Design review of a minibinder against 7,8-dihydroneopterin aldolase

The site on this 7,8-dihydroneopterin aldolase, from an unclassified Bacteroidota organism, mixes oily side chains with charged and polar ones across a short helix and its neighboring strands and loops. A binder has to cover the nonpolar surface while leaving the polar groups either access to water or a hydrogen-bond partner.

The target sequence is: MGLIEIEDIEVFAYHGCTESEKIIGGNFIVDISYKYNSAKAEENDDITLAVNYQDITNIAREEMRQTSNLIEHVCKRIFDKIKLKYNKNISYLKVTISKKNPPVGGFVKNVKFTKEENI

The starting design is a 73-residue minibinder: DLEYRRYKVSARQAARVLARLYRAGGRRIRISREGDALRLFLGTKASDLYVVVIPSGDDYYFFFFDRRDDDHD

The predicted pose of the binder on its target:
């Protein structure tokens, strides 16, 4: 089993419950980790034997362009879309959405939500 | 009852934010200027918004004044 970690997918998006958030937008980070049986890809140096991280990154960017109220909701959309496409190929999936400098009381650097499953 | 949220917006992003404000308010947007400050009053389906835009160096401050959530949501 091999682990792929896609870190710091930076996306500017409009997720939020308030109208001001949906107008101003904000900076978000998506982190994705997955495990798959990578032995054949390791041995043969063949991308067709791998679970392609560029495809997974593109799914994340696409879903982040559709506004949700909650980071939990967009996280679920990304998670479910990856899972649907790769459920026979991956054995583990983790998706984290980070909302930078959220409009909460006080000084908060990030709020994060993680969805994680063995598949 | 008057709560606000402040956002610091780069000059490059300010036009985009103003365009989005205009679309949100549609024909019910009212705009006035006082010195360097721009004041926007708009009614959306969800709430009434009052927005004050003040330049600060190379950036702009956007102040959003709206009602808190209450039993009318």
């Amino acid at each position: 089993m091999g682990l792929i970690e896609i870190e710091d997918i930076e996306v500017f998006a409009y997720h939020g419950c308030t109208e001001s958030e949906k107008i101003i937008g904000g900076n978000f980070i998506v982190d994705i980790s997955y495990k798959y049986n990578s032995a054949k890809a390791e041995e043969n140096d063949d991308i067709t034997l791998a679970v392609n991280y560029q495809d997974i990154t593109n799914i994340a960017r696409e879903e982040m362009r559709q506004t949700s109220n909650l980071i939990e909701h967009v996280c679920k959309r990304i998670f479910d879309k990856i899972k649907l496409k790769y459920n026979k190929n991956i054995s583990y999936l983790k998706v984290t959405i980070s909302k930078k400098n959220p409009p909460v009381g006080g000084f908060v650097k990030n709020v994060k939500f993680t969805k994680e499953e063995n598949i | 009852d008057l709560e606000y949220r402040r956002y610091k917006v780069s000059a490059r992003q300010a036009a985009r934010v103003l365009a989005r404000l205009y679309r949100a308010g549609g024909r019910r947007i009212r705009i006035s200027r006082e010195g360097d400050a721009l004041r926007l009053f708009l009614g959306t389906k969800a709430s009434d918004l009052y927005v004050v835009v003040i330049p600060s160096g190379d950036d702009y401050y956007f102040f959003f004044f709206d009602r808190r959530d209450d039993d009318h949501d």

Every complex described here is a computed model, and every binding outcome is predicted from those models rather than measured. Each candidate is built from the current lead and compared with it. The first lead is the starting design, which has no reliable placement on the target, so its contacts cannot be assigned.

The first candidate makes V9→H in the binder's first strand. With this mutation, the binder is predicted to hold the target less firmly. Histidine is larger and more polar than valine, but the complex remains uncertain and offers no explanation.

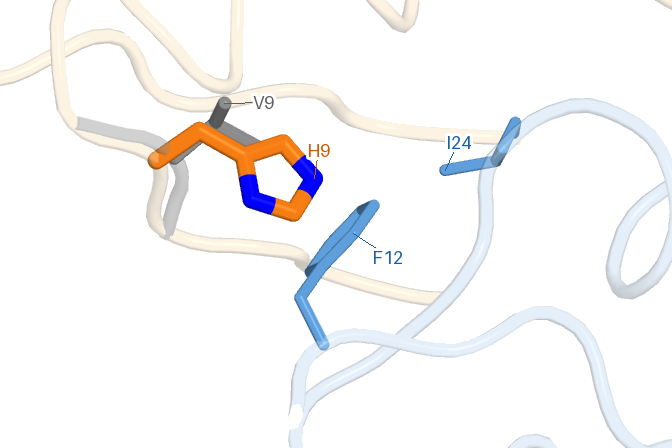
Binder V9→H near target F12 and I24, with the old side chain gray, the new one orange and target residues blue. These views use one predicted model apiece and draw its polar contacts as dashes; a bond that most other predictions lack is treated as absent in the text.

R20→F replaces a flexible, charged side chain on the binder's helix with an aromatic ring. This variant probably binds the target worse, according to the prediction. It has no settled position either, so the loss cannot be traced to a contact.

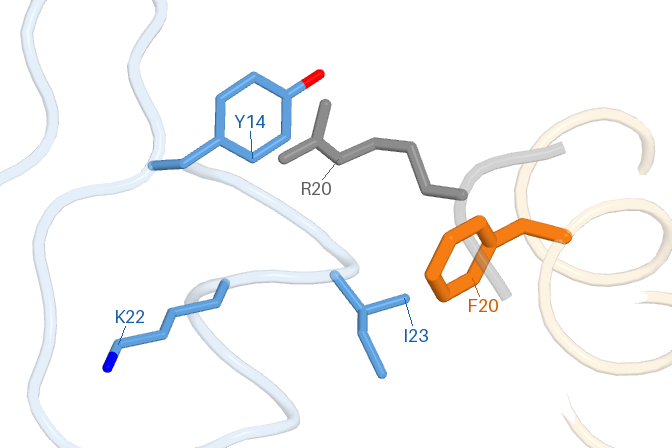
Binder R20→F beside target Y14, K22 and I23.

L21→N puts a polar amide in place of the next helix residue, a leucine. Frankly, the modeled mutant looks like a step backward. Its placement is unresolved, though asparagine's polarity and poor fit to helices are both plausible costs.

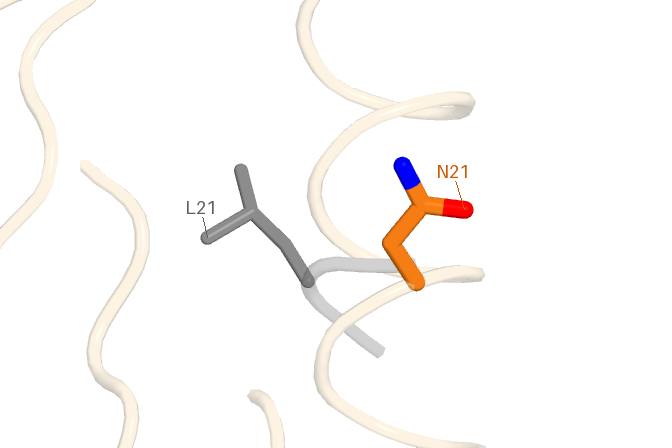
Binder L21→N, with no target residue close enough to be drawn.

L21→F/L49→H enlarges the same helix residue and puts histidine in the binder's fourth strand. Should both mutations be made, recognition of the target is expected to deteriorate. No dependable complex emerges, and the two effects cannot be separated.

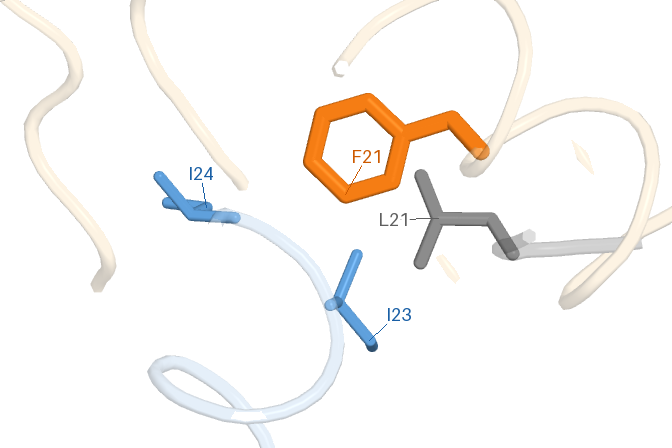
Binder L21→F beside target I23 and I24.

R5→Q/R16→Q/A46→G removes positive charges from the binder's first strand and helix and puts glycine in a loop. Set against the current lead, it is predicted to be the weaker binder. Lost charge or a looser loop could matter, but there are no trustworthy contacts to check.

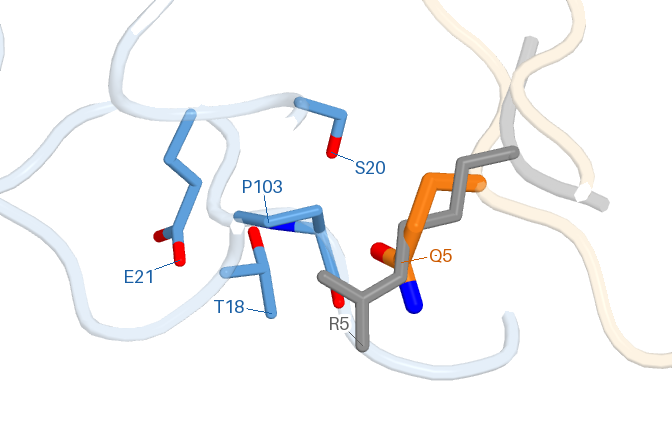
Binder R5→Q near target T18, S20, E21 and P103.

F64→M trades a ring in the binder's fifth strand for a flexible nonpolar chain. With this mutation, the modeled binder holds the target less firmly. Where it sits is still unclear, and removing the ring is evidently not enough to help.

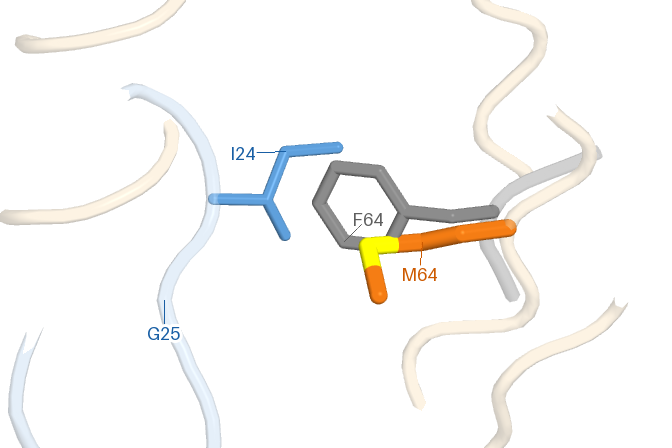
Binder F64→M near target I24 and G25.

L21→T places a small, branched residue with a hydroxyl on the binder's helix. The prediction is that this variant probably binds worse. It also fails to settle on the target, but like the asparagine result it suggests that position 21 prefers a nonpolar side chain.

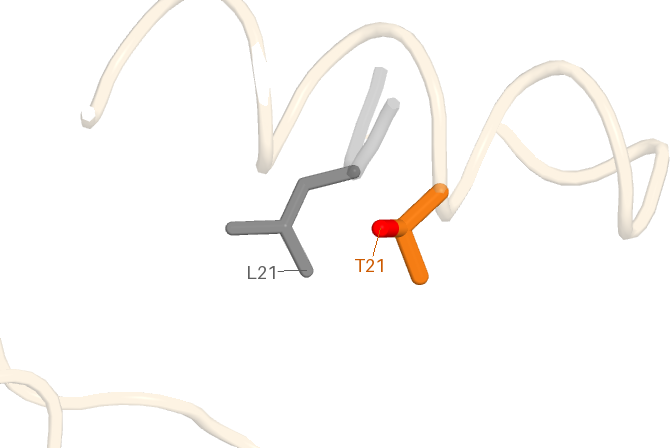
Binder L21→T, with no target residue within drawing range.

F64→I replaces the binder's fifth-strand phenylalanine with a branched aliphatic residue. In the models, this mutant looks like an improvement, and it becomes the current lead. The binder now has a credible placement, with its I64 against target I24. Since methionine did not help, shape probably matters more than oiliness alone: isoleucine branches near the backbone, which suits a strand and offers a compact packing surface.

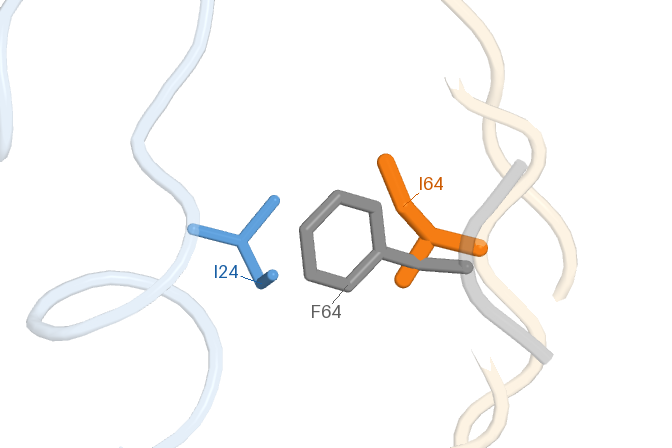
Binder F64→I beside target I24.

E3→Y/R20→Y/L49→T changes three interface residues. In the lead, binder E3 rests on target P103, and binder L49 on target S20 and I24. Binder R20 lies against target Y14 and I23 and hydrogen-bonds to the backbone of target K22. Should these mutations be made, predicted recognition deteriorates sharply. The defined placement disappears. Tyrosine may be unable to reproduce arginine's backbone bond, and threonine offers less nonpolar surface, but no single mutation can be blamed.

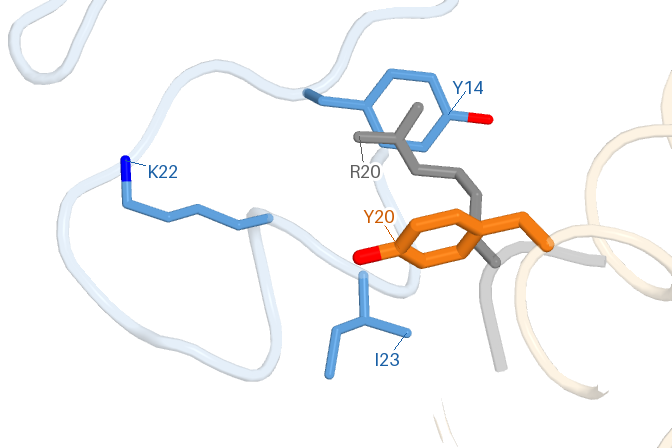
Binder R20→Y with target Y14, K22 and I23.

R5→L/L21→M alters binder R5, which hydrogen-bonds to the backbone of target G25, and binder L21, which touches target I23 and I24. Built from the current lead, the variant is computed to be neither stronger nor weaker, and it is not kept. Binder M21 meets the same isoleucines, while L5 only grazes target N101. The backbone of binder R6 gains a hydrogen bond to that asparagine, perhaps offsetting the lost one.

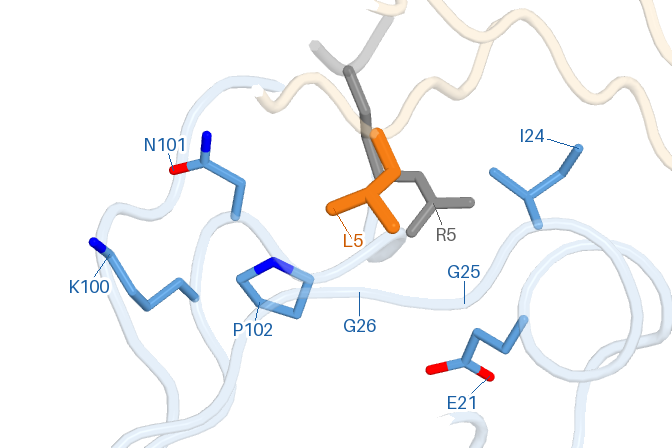
Binder R5→L among target E21, I24, G25 and N101.

Next comes E3→R/Q13→R/D69→R. Binder E3 touches target P103, binder Q13 lies on target F12 and hydrogen-bonds to Y14, and binder D69 sits in a loop without lasting target contact. With the three arginines, the binder is predicted to hold the target about as firmly, so the lead stays. R3 and R13 keep the packing of their predecessors, but the bond to target Y14 goes. Extra positive charge in itself seems to buy little.

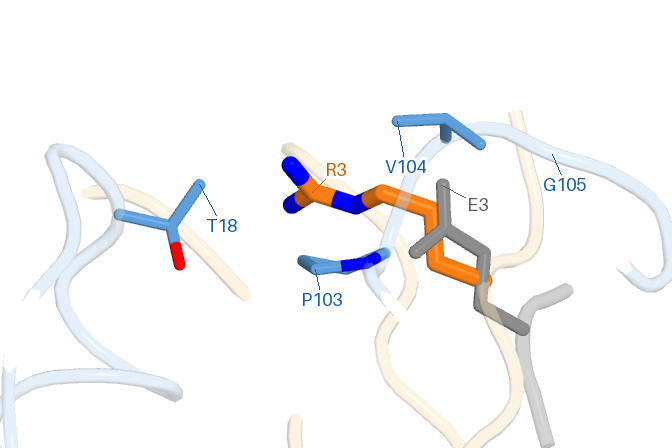
Binder E3→R near target T18, P103, V104 and G105.

R20→P changes only the binder arginine that reaches target Y14, I23 and the K22 backbone. This variant probably binds far worse, the prediction indicates. The complex is no longer well defined. Proline cannot supply arginine's reach or hydrogen bond and tends to distort helices, so both lost contacts and damage to the fold are plausible.

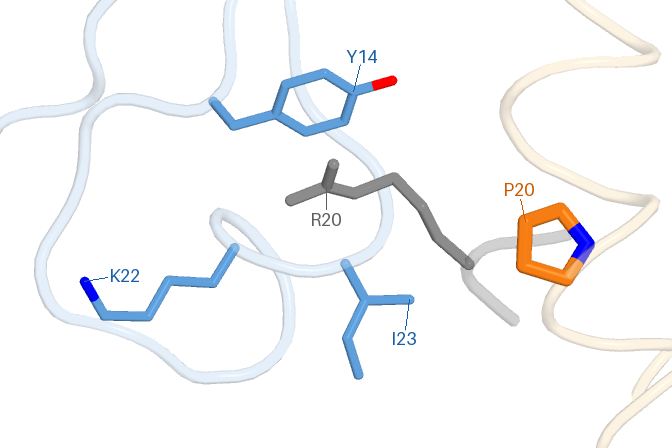
Binder R20→P with target Y14, K22 and I23.

L21→I/L49→I swaps two binder leucines for their isomer. The first touches target I23 and I24, the second target S20 and I24. The mutant looks like a predicted improvement and becomes the current lead. Binder I21 stays on target I24, binder I49 now meets target E19 and S20, and binder R5 gains a hydrogen bond to the S20 backbone. Altered branching may seat the binder better along the target helix, though neither mutation can take the credit alone.

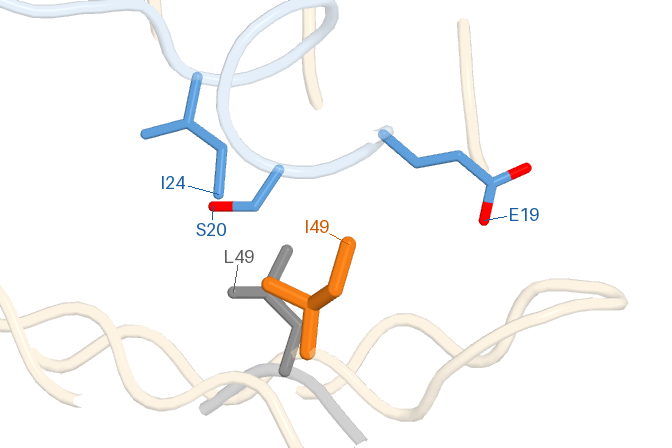
Binder L49→I beside target E19, S20 and I24.

D66→E lengthens an acidic residue in the binder's fifth strand that rests against target S20. Should this mutation be made, recognition is predicted to improve, and it is carried forward. E66 keeps that packing and hydrogen-bonds to target T18 and S20 and to the backbone of E19 and S20. The extra methylene probably lets the carboxylate reach the start of the target helix, where free backbone NH groups welcome a negative charge. Elsewhere, binder R5 and S47 gain packing with target E21 and E19 respectively, while binder T44 loses its bond to E19.

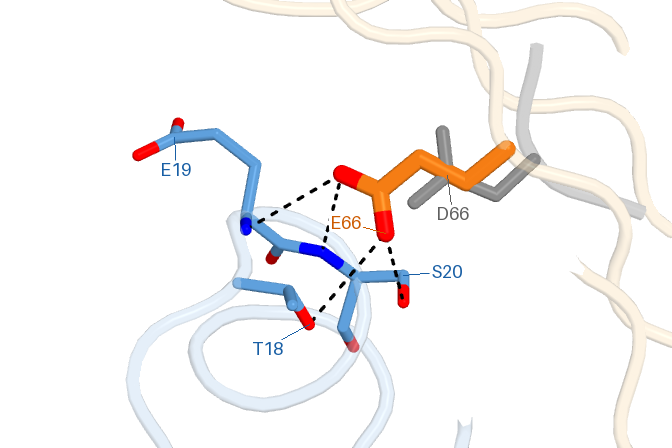
Binder D66→E with target T18, E19 and S20.

Y4→L/R6→E/I49→L changes binder Y4, which has no consistent target contact, R6, whose backbone bonds to target N101, and I49, which touches target E19 and S20. Compared with the current lead, this is the weaker binder in the prediction. Binder L49 retains only target S20, and binder E6 merely brushes N101. Binder R5 loses its E21 packing and its bonds to the target S20 and G25 backbones. New bonds from binder Q13 to target Y14 and from the binder K45 backbone to target E19 apparently do not compensate for the disturbed first strand.

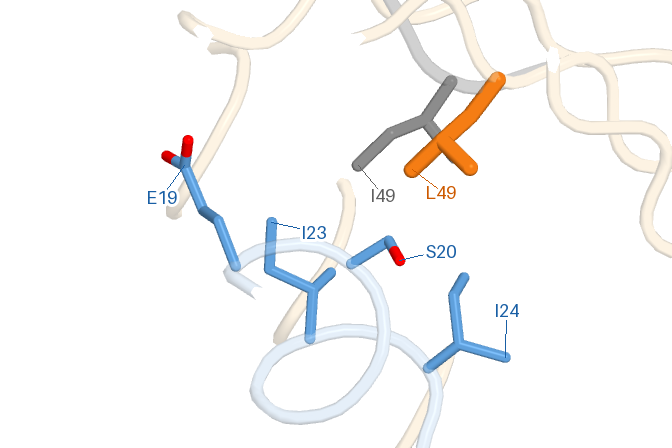
Binder I49→L near target E19, S20, I23 and I24.

S47→K replaces a small residue in the binder's fourth strand that sits against target E19. With lysine there, the binder is expected to hold the target much less firmly. Despite the opposite charges, K47 hardly reaches E19. Binder R5 and R6 lose their contacts with target N101, and binder R20 its packing with I23, although binder Q13 and T44 gain bonds to target Y14 and E19. The long side chain may fit poorly and shift the wider interface.

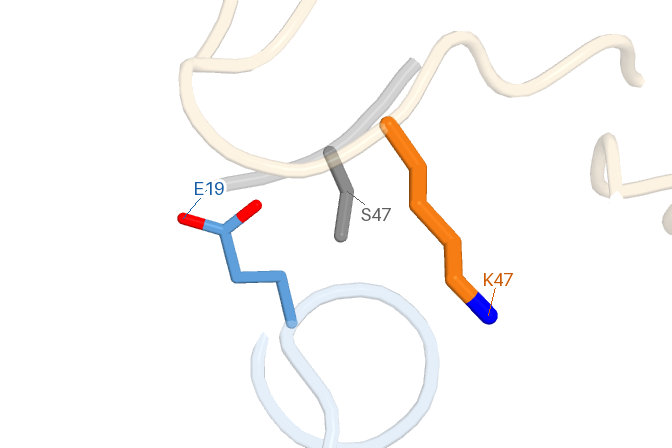
Binder S47→K beside target E19.

E3→R/Q13→R/A24→I involves binder E3, now only skimming target T18 and P103, binder Q13, on target F12, and binder A24, a helix residue against target I23. The modeled mutant looks like a step forward and becomes the current lead. Binder R3 hydrogen-bonds to the P103 backbone, R13 stays on F12, and the new isoleucine meets target I23. Binder R5 loses a bond to the target S20 side chain, R20 its packing with I23, and E66 its bond to T18. Both arginines appeared in an earlier neutral candidate, which hints that fuller cover of target I23 matters, but that candidate had a different background and isolates nothing.

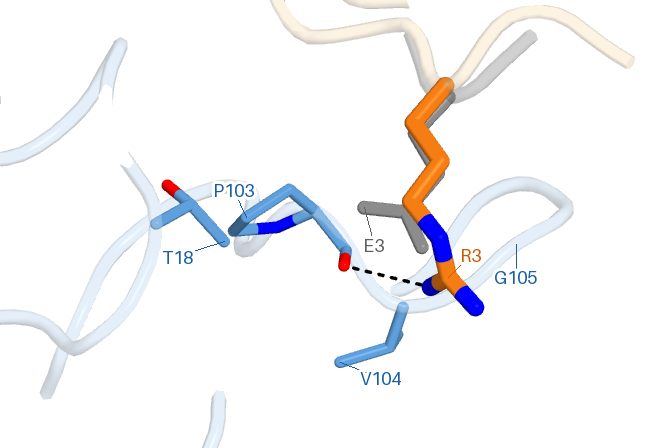
Binder E3→R with target T18, P103, V104 and G105.

Y7→L/A46→K changes binder Y7, which lies across target F12, I24, G25 and G26 and bonds to the I24 backbone, and binder A46, which touches target E19. The predicted result looks like a wash, and the lead is unchanged. Binder L7 keeps target F12 and G26, K46 stays on E19, and binder R5 and R6 lose their contacts with target N101. The contacts do not explain why these losses cost so little.

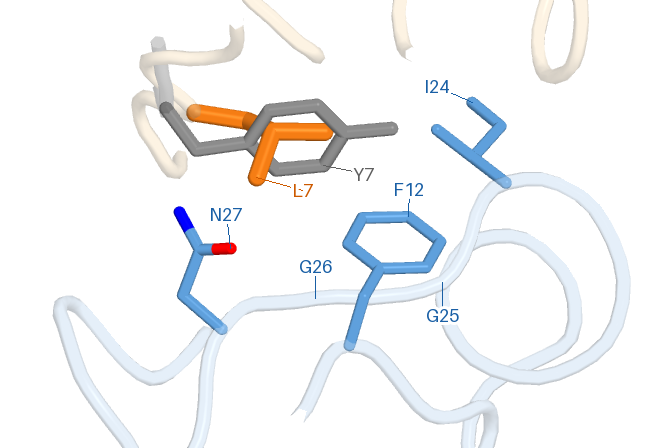
Binder Y7→L among target F12, I24, G25, G26 and N27.

The best design overall carries E3→R/Q13→R/L21→I/A24→I/L49→I/F64→I/D66→E. It is predicted to bind far better than the starting design, and its interface is modeled with confidence. Its sequence is: DLRYRRYKVSARRAARVLARIYRIGGRRIRISREGDALRLFLGTKASDIYVVVIPSGDDYYFFIFERRDDDHD

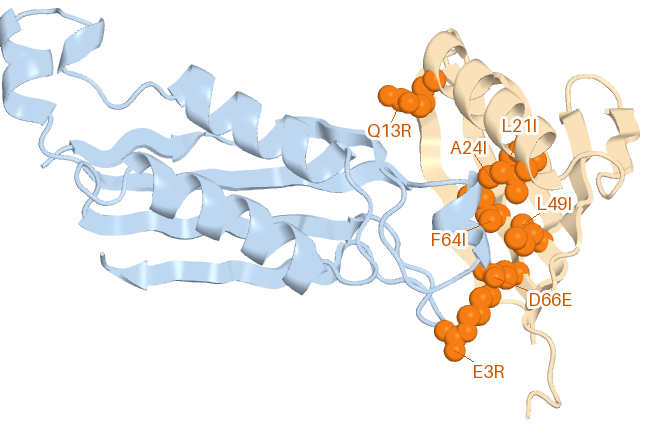
The whole final complex, with the target pale blue, the binder pale orange and side chains that differ from the start as orange spheres.

The predictions favor a binder that surrounds target I23 and I24 with aliphatic side chains. Binder V17, I21, V51 and I64 gather around target I24, while binder I24 and L42 cover target I23. The clearest evidence is at binder position 64, where isoleucine outperforms both phenylalanine and methionine. Beside this patch, target F12 is covered by binder Y7, V9, R13 and V17.

Around that core, the models favor polar groups that reach the target's backbone. Glutamate serves better than aspartate at binder position 66, where it engages target E19 and S20. Binder R3 bonds to the backbone of target P103, R5 to that of S20 and G25, and R20 to that of K22 and I23. The binder's own backbone at R6 and K8 bonds to target N101 and N27. Not every such bond appears essential, since candidates that replace binder R5 or Y7 come out about level.

The predictions argue against small polar residues at binder position 21, proline or aromatic rings at 20, histidine at 9 and lysine at 47, where the small serine is preferred even beside an acidic target residue. On this site, they reward side-chain shape and reach more dependably than added charge.